Optimizing an antibody Fv against a putative pterin-4-alpha-carbinolamine dehydratase

The target is a putative pterin-4-alpha-carbinolamine dehydratase: MSIEPLTDEERADALDALPDWDYDDGRDAISRSFTFPDFSAAFAFMTRVALYAEKHDHHPEWSNVWNRVDILLTTHDAGGLSHRDVAMAEAIEALAE

The starting Fv, numbered sequentially along each chain, is: VH: QVELVQSGAEVKKPGESLKISCKGSGYNFDYASIGWVRQAPGKGLEWMGIILIFDDSKRYSPSFQGQVTISADKSISTAYLQWSSLKASDTAMYYCARNLVPTKFSDKAYWGQGTLVTVSS VL: DIALTQPASVSGSPGQSITISCTGTSSDAGDYKSISWYQQHPGKAPKLMIYEDSKRPSGVSNRFSGSKSGNTASLTISGLQAEDEADYYCSSYARSIKQIVFGGGTKLTVL

This is the structural model for those sequences.
């Protein structure tokens, strides 16, 4: 299934709705860092994100160092940022609450 | 051309419900966001909240959380602001807007013409 | 509270330059990453004049310029004209409270 990258106007709308996420020009991606009280909380958060990723067949690029989780979202099939990334970013924000 | 057209002025009494509209045209409404801004008479602009139309996700200013409902209907390219029970303090001009946090991807912010809501006994 | 503070009013004569300040109250200047400026004439919707601190939208006169240093942003209007008489609002997304904030507004009078 072919997925299209966002147009510039669509990126503007998406970033307007996701102001805590930073845009990465080189990757056509959005990224955000999350900090938790300890590793257990960070890992629990990642576990919940992993379940979302498996359910929707859309997976983040991410890393974890102790209580910090760094997440980058882009759609490889689209060659850039897509609506799948926007939806996942919103779900991740809800999971981080 | 991108256009946001709001419903007409309203005169209401305290306790009445109200739903005002903002119709978007000239762009892909389904993938856009619509924000709502209040301006009480003689006062400044206040951000109320935003809806991302694509997935119906919403974020409200704490001052307005639970006081209003933001919604949209994709089939008619229209966003809504709704009160279940108006107060006199709700008297204001209400604007819908697109792209309130402009970025390098678009140098245009779009505003509706405003809907004046008057709530008086 | 996280806010943007503006002077209530400024005035100038035709042909002069004026500057309107917008100062964030947060101790973290990064809270206010992108400042916008809006012009509002009476009875009209706001119009975007500056975005991303200093960028001018197409169709906006180069008499309008913006800058930001630390948590203070400035809108400068050179060559004042009668039609510049309006209310001016700064705005930004405040990351720590996850809200868009508007300054209180500045009334510009052209004498």
């Amino acid at each position: 299934m072919s997925i299209e990258p966002l147009t510039d106007e669509e990126r503007a709308d998406a970033l307007d709705a996701l102001p805590d996420w930073d845009y990465d020009d080189g990757r056509d991606a959005i990224s955000r860092s999350f900090t938790f009280p300890d590793f257990s909380a960070a890992f629990a958060f990642m576990t919940r994100v992993a379940l979302y990723a498996e359910k929707h067949d859309h997976h983040p690029e991410w890393s974890n160092v102790w209580n910090r989780v760094d997440i980058l979202l882009t759609t490889h099939d689209a060659g850039g940022l897509s609506h799948r990334d926007v939806a996942m970013a919103e779900a991740i924000e809800a999971l981080a609450e | 051309q991108v256009e946001l057209v709001q419903s007409g002025a309203e005169v209401k009494k305290p306790g009445e419900s109200l739903k005002i509209s903002c119709k978007g045209s000239g762009y892909n409404f389904d993938y856009a966001s619509i924000g709502w801004v209040r301006q009480a008479p003689g006062k400044g602009l206040e951000w109320m909240g935003i809806i991302l139309i694509f997935d119906d996700s919403k974020r409200y200013s704490p001052s307005f959380q639970g006081q209003v409902t933001i919604s949209a209907d994709k089939s008619i390219s229209t966003a809504y602001l709704q009160w279940s029970s108006l107060k006199a303090s709700d008297t204001a001009m209400y604007y819908c807007a697109r792209n309130l946090v402009p970025t390098k991807f678009s140098d245009k912010a779009y505003w509706g013409q405003g809907t004046l809501v008057t709530v008086s006994s | 509270d996280i806010a943007l503070t503006q002077p209530a009013s400024v005035s100038g004569s035709p042909g002069q330059s004026i500057t309107i300040s917008c100062t964030g109250t947060s101790s973290d200047a990064g809270d206010y990453k992108s400042i916008s400026w809006y012009q509002q004439h009476p009875g009209k919707a706001p119009k975007l004049m500056i975005y991303e601190d200093s960028k001018r939208p197409s169709g906006v006169s180069n008499r309008f310029s913006g800058s930001k240093s630390g948590n203070t942003a400035s809108l400068t209007i050179s060559g004042l004209q009668a039609e510049d008489e309006a209310d001016y609002y700064c705005s930004s997304y405040a990351r720590s409270i996850k809200q868009i904030v508007f300054g209180g507004g500045t009334k510009l009078t052209v004498l």

All structures and effects on binding described here are computational predictions, and none has been measured.

In the first trial, heavy p.Phe105His is predicted to be damaging. The original phenylalanine in CDR-H3 rests against target Asp8, Arg11, Ala12, Leu15 and Tyr23, whereas the mutant cannot be placed reliably on the target. Histidine is smaller and more polar, and probably covers this partly hydrophobic patch less well. The starting design remains the current lead.

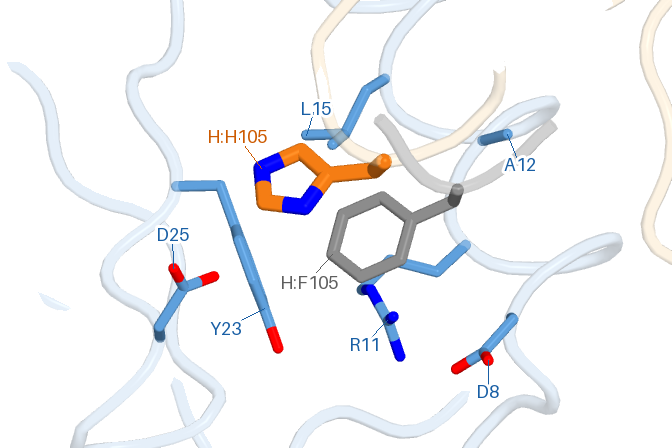
Heavy p.Phe105His is shown with the old side chain in gray, the new one in orange, and target residues including Arg11, Leu15 and Tyr23 in blue. Dashes in these pictures mark polar contacts in a single prediction; the text follows the consensus of the predictions, so the two can differ.

With heavy p.Tyr31Thr/p.Phe105Val, computed binding goes down. The mutations remove the CDR-H1 ring that touches target His83 as well as the CDR-H3 phenyl ring, and no dependable complex emerges. Valine is hydrophobic but may be too short to span the patch, although either mutation could be responsible.

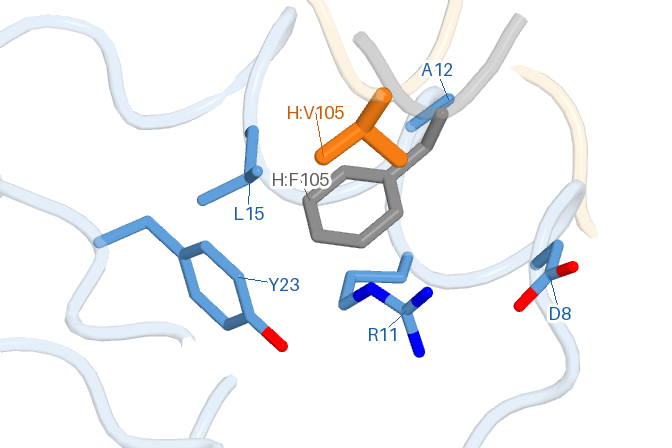
Heavy p.Phe105Val is shown with target Asp8, Arg11, Ala12, Leu15 and Tyr23.

Heavy p.Ser33Lys / light p.Arg95Gly is expected to hurt. In the current lead, heavy Ser33 in CDR-H1 hydrogen bonds to target Asp16, and light Arg95 in CDR-L3 lies against target Asp20 while forming a salt bridge with Asp22. The mutant's placement is uncertain, but lysine may crowd the serine's site, and glycine cannot supply the bridge.

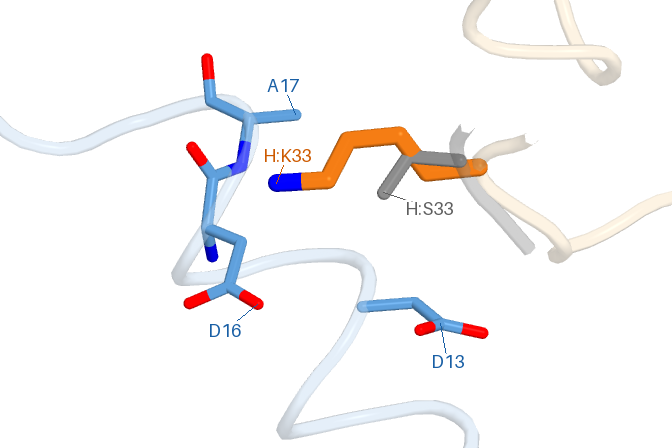
Heavy p.Ser33Lys appears beside target Asp13, Asp16 and Ala17.

At the same positions, heavy p.Ser33Asn / light p.Arg95Asn lowers computed binding. Again there is no trustworthy model of the complex. Asparagine can form hydrogen bonds, but it is bulkier than serine and lacks the reach and charge of arginine, and either difference could matter.

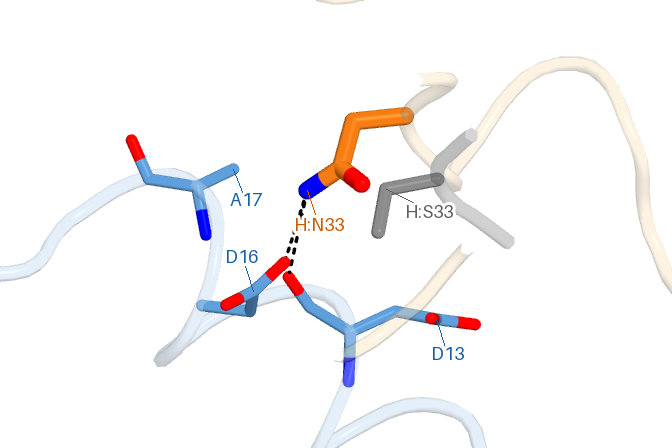
Heavy p.Ser33Asn appears beside target Asp13, Asp16 and Ala17.

The next trial, heavy p.Leu52Gly / light p.Lys33Asp, is predicted to be damaging. Heavy Leu52 in CDR-H2 covers target Ala17, and light Lys33 in CDR-L1 pairs with target Asp22. The new contacts are unresolved, but glycine removes a nonpolar side chain, and aspartate plausibly turns an attraction into a repulsion.

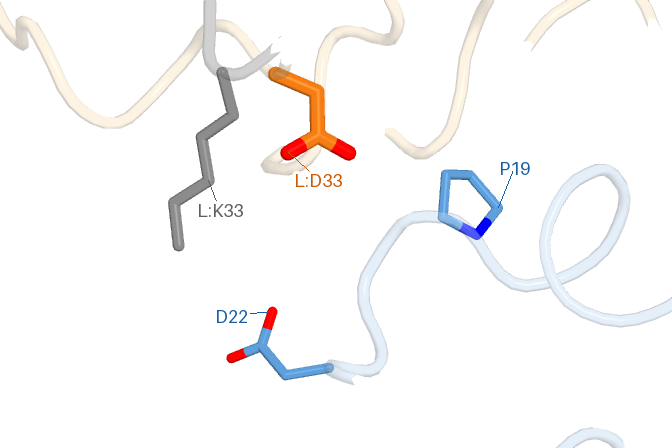
Light p.Lys33Asp is overlaid on the earlier design's pose, near target Pro19 and Asp22.

Light p.Arg95Lys/p.Lys98Arg is expected to hurt. Before mutation, these CDR-L3 residues form salt bridges with target Asp22 and Asp20, respectively, and light Lys98 sits near the like charge of target Arg32. Both mutations preserve charge, and with no reliable pose for the variant, the contacts do not explain the loss. The starting design is still the current lead.

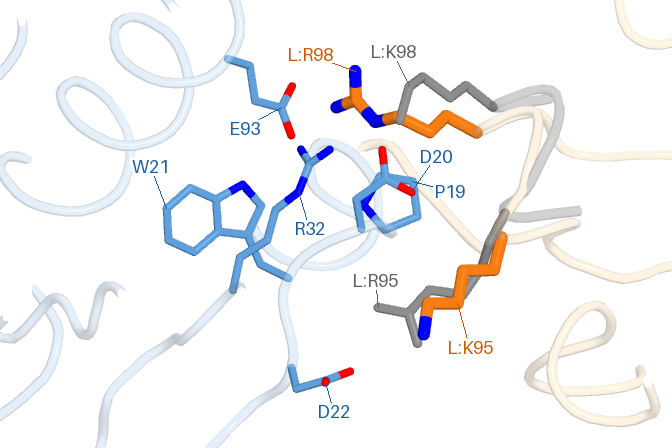
Light p.Arg95Lys/p.Lys98Arg is overlaid on the earlier design's pose, with target residues including Asp20, Asp22, Arg32 and Glu93.

With heavy p.Arg98Lys/p.Asn99Arg, computed binding goes up sharply. In CDR-H3, heavy Arg98 bridges to target Glu9 and Asp13, and lysine keeps only the link to Asp13. Heavy Asn99 merely grazes target Ala12 and Asp16, whereas arginine packs against both, forms salt bridges with Glu9 and Asp13, and makes backbone-mediated hydrogen bonds with Glu9 and Asp16. Elsewhere, heavy Arg59 gains a bridge to target Asp20 and light Lys33 bonds to the backbone of target Trp21, while heavy Val101 loses its backbone bond to target Asp16. A long cationic side chain appears to suit this acidic helix, though the trial does not separate the mutations. Both pass into the current lead.

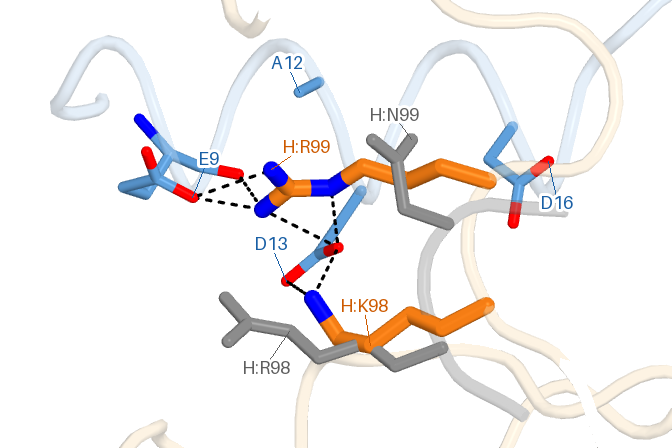
Heavy p.Arg98Lys/p.Asn99Arg is shown with target Glu9, Ala12, Asp13 and Asp16.

Heavy p.Lys98Arg / light p.Lys98Arg is predicted to be advantageous. The heavy mutation restores the original arginine and its bridge to target Glu9. The light arginine keeps the bridge to target Asp20, now packs against that residue, and also pairs with Glu93, although target Arg32 remains close. Broad guanidinium groups may engage neighboring carboxylates more readily than lysine does. The credit cannot be divided, and both mutations are carried forward.

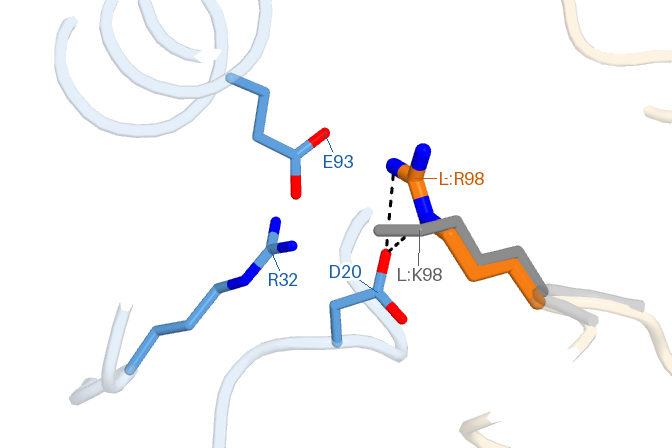
Light p.Lys98Arg is shown with target Asp20, Arg32 and Glu93.

Heavy p.Arg99Lys is expected to hurt greatly. Lysine retains the bridge to target Glu9, the packing against Ala12 and the backbone bond to Asp16. It loses the bridge to Asp13, the bond to the Glu9 backbone and the packing against Asp16. This single mutation suggests that the site depends on arginine's shape and hydrogen bonding as well as its charge.

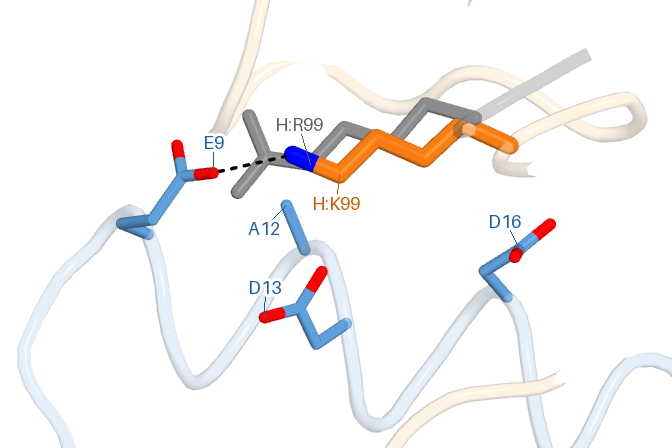
Heavy p.Arg99Lys appears with target Glu9, Ala12, Asp13 and Asp16.

On introducing heavy p.Phe105Asp, computed binding goes down. Aspartate gains a salt bridge with target Arg11, but gives up the ring's broad packing and lies near the negative charge of target Asp25. The ion pair apparently cannot repay those costs, in keeping with a preference for a large hydrophobic residue here.

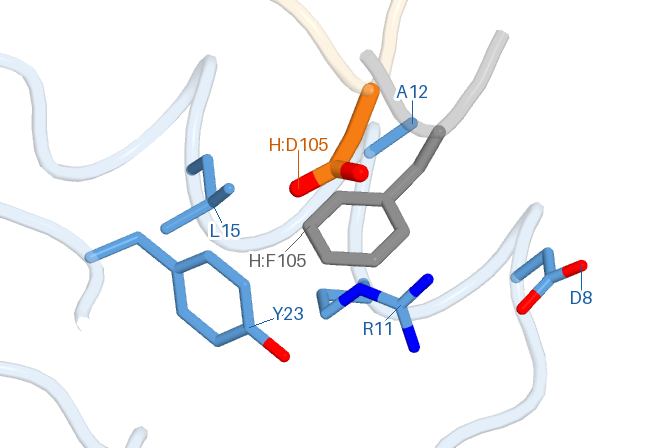
Heavy p.Phe105Asp appears with target Asp8, Arg11, Ala12, Leu15 and Tyr23.

Heavy p.Leu52Lys / light p.Arg95Lys is predicted to be tolerated, with little change either way. Heavy Lys52 keeps leucine's contacts with target Ala17 and Glu90, adding a hydrogen bond to the Ala17 backbone and bridges to Glu90 and Glu93. Light Lys95 preserves the bridge to target Asp22. The added pairs bring no evident benefit, perhaps because stripping water from charged groups is costly. The current lead is unchanged.

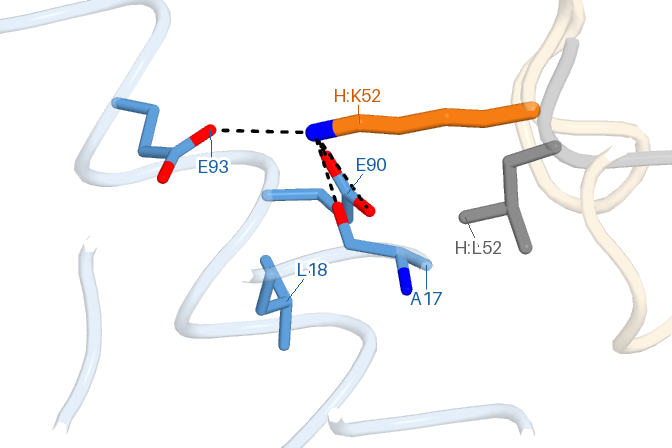
Heavy p.Leu52Lys is shown with target Ala17, Leu18, Glu90 and Glu93.

Heavy p.Ser33Ala/p.Lys104Arg leaves computed binding about level. In the current lead, heavy Ser33 only brushes target Asp16 and Ala17, and alanine settles against Ala17. At heavy position 104 in CDR-H3, either basic residue pairs with target Asp25. Keeping a small side chain at one site and a positive charge at the other seems sufficient, and neither mutation is adopted.

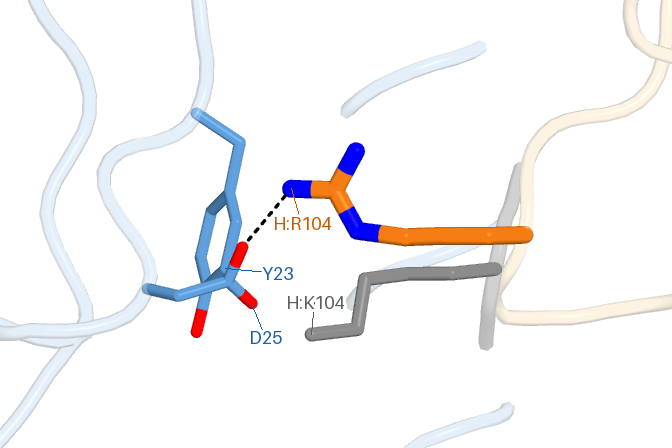
Heavy p.Lys104Arg is shown with target Tyr23 and Asp25.

Heavy p.Arg99Gly/p.Lys104Arg is predicted to be severely damaging. The variant has no convincing pose, and glycine offers no side chain to bridge target Glu9 and Asp13. Because heavy Arg104 is tolerated in the preceding trial, the loss of heavy Arg99 is the likelier cause.

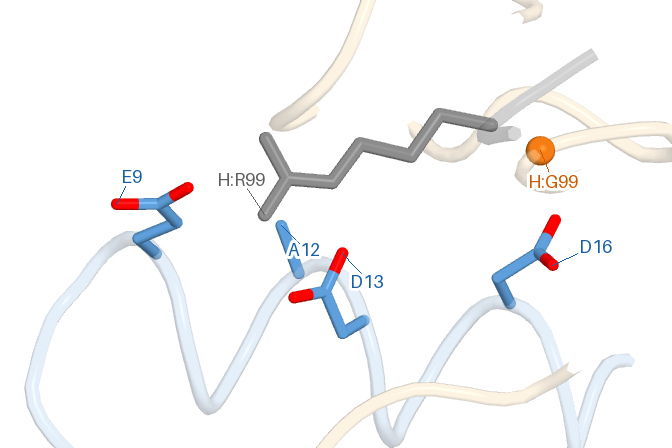
Heavy p.Arg99Gly appears beside target Glu9, Ala12, Asp13 and Asp16.

With heavy p.Ala32Tyr, computed binding goes down steeply. This CDR-H1 alanine sits against target Asp13, a partner of heavy Arg98 and Arg99. A phenolic ring may not fit so near the helix, although the mutant complex is too uncertain to confirm a clash.

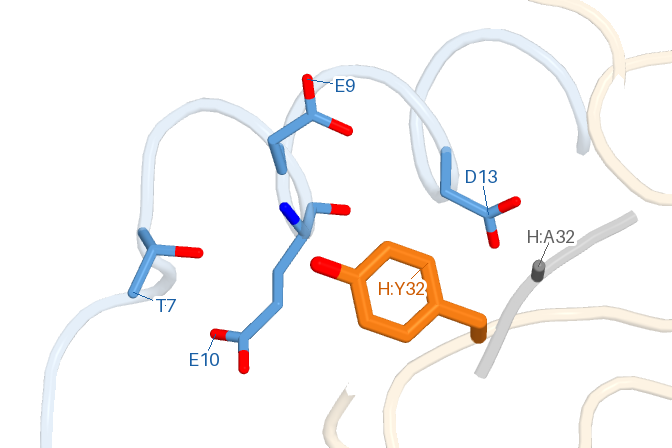
Heavy p.Ala32Tyr is shown with target Thr7, Glu9, Glu10 and Asp13.

Heavy p.Ser57Tyr is expected to help. The CDR-H2 serine makes no consistent contact, whereas tyrosine lies against target Leu18 and Glu90 and hydrogen bonds to Glu93. Heavy Leu52 loses touch with target Glu90, but heavy Tyr31 gains packing against target Glu10, and heavy Ser33 gains hydrogen bonds to target Asp13. The ring probably fills unused space while presenting its hydroxyl to a carboxylate. This variant becomes the current lead.

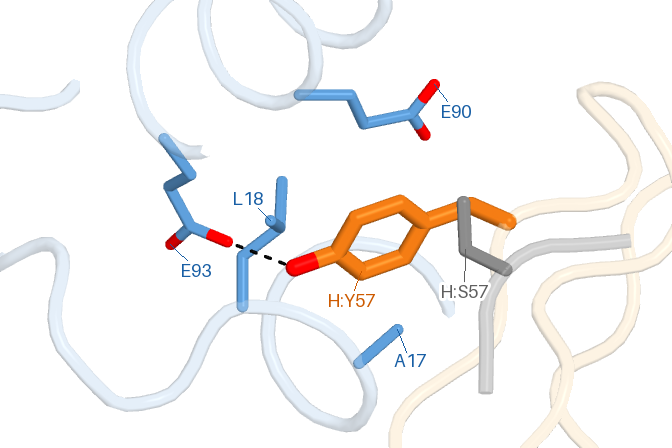
Heavy p.Ser57Tyr is shown with target Ala17, Leu18, Glu90 and Glu93.

Heavy p.Ser33Lys/p.Arg99Asn is predicted to be strongly damaging. Heavy Ser33 now nestles against target Asp13 and Asp16 and hydrogen bonds to both, while heavy Arg99 engages the same helix. The variant cannot be positioned with confidence. Crowding by lysine and loss of the arginine's salt bridges may both contribute, and the mutations are discarded.

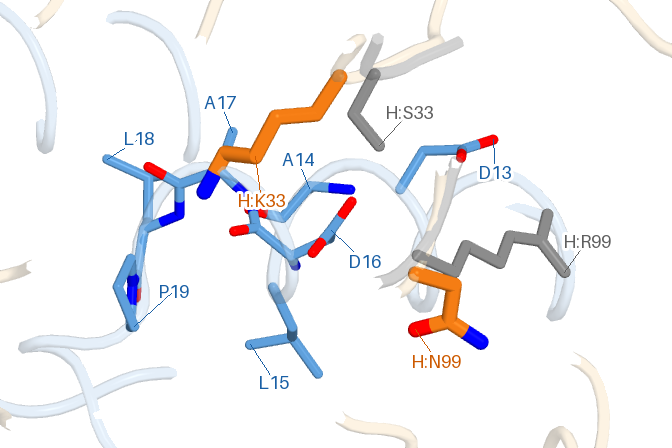
Heavy p.Ser33Lys/p.Arg99Asn is overlaid on the earlier design's pose, beside target Asp13 through Pro19.

The best design overall carries heavy p.Ser57Tyr/p.Asn99Arg and light p.Lys98Arg. Its interface is modelled with confidence, and its predicted binding is far better than that of the starting Fv.

Its sequence is: VH: QVELVQSGAEVKKPGESLKISCKGSGYNFDYASIGWVRQAPGKGLEWMGIILIFDDYKRYSPSFQGQVTISADKSISTAYLQWSSLKASDTAMYYCARRLVPTKFSDKAYWGQGTLVTVSS VL: DIALTQPASVSGSPGQSITISCTGTSSDAGDYKSISWYQQHPGKAPKLMIYEDSKRPSGVSNRFSGSKSGNTASLTISGLQAEDEADYYCSSYARSIRQIVFGGGTKLTVL

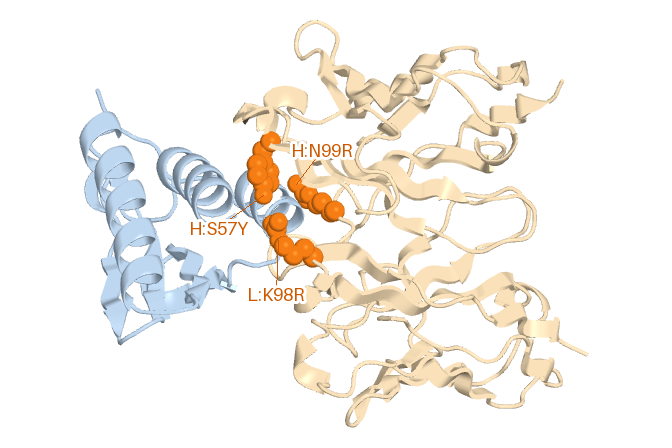
The final complex is shown with the target in pale blue, the binder in pale orange, and side chains that differ from the start as orange spheres.

Against this target, the predictions favor basic residues placed precisely on an acidic surface, supported by aromatic packing. The clearest preference is for arginine at heavy position 99, which joins heavy Arg98 in engaging target Glu9 and Asp13. Heavy Phe105 suits the patch around target Leu15 and Tyr23, and heavy Tyr57 extends the interface at target Leu18, Glu90 and Glu93. Light Arg98, spanning target Asp20 and Glu93, is favored with less certainty, since it appears in both an improved pair of mutations and a worsened one. Either lysine or arginine seems acceptable at heavy position 104 and, once the other arginines are in place, at light position 95.

The predictions also favor keeping heavy positions 32 and 33 small, where they approach the target helix. They argue against replacing heavy Arg99, even with lysine, and against smaller or polar residues at heavy position 105. Extra salt bridges, as with lysine at heavy position 52, do not necessarily raise computed binding.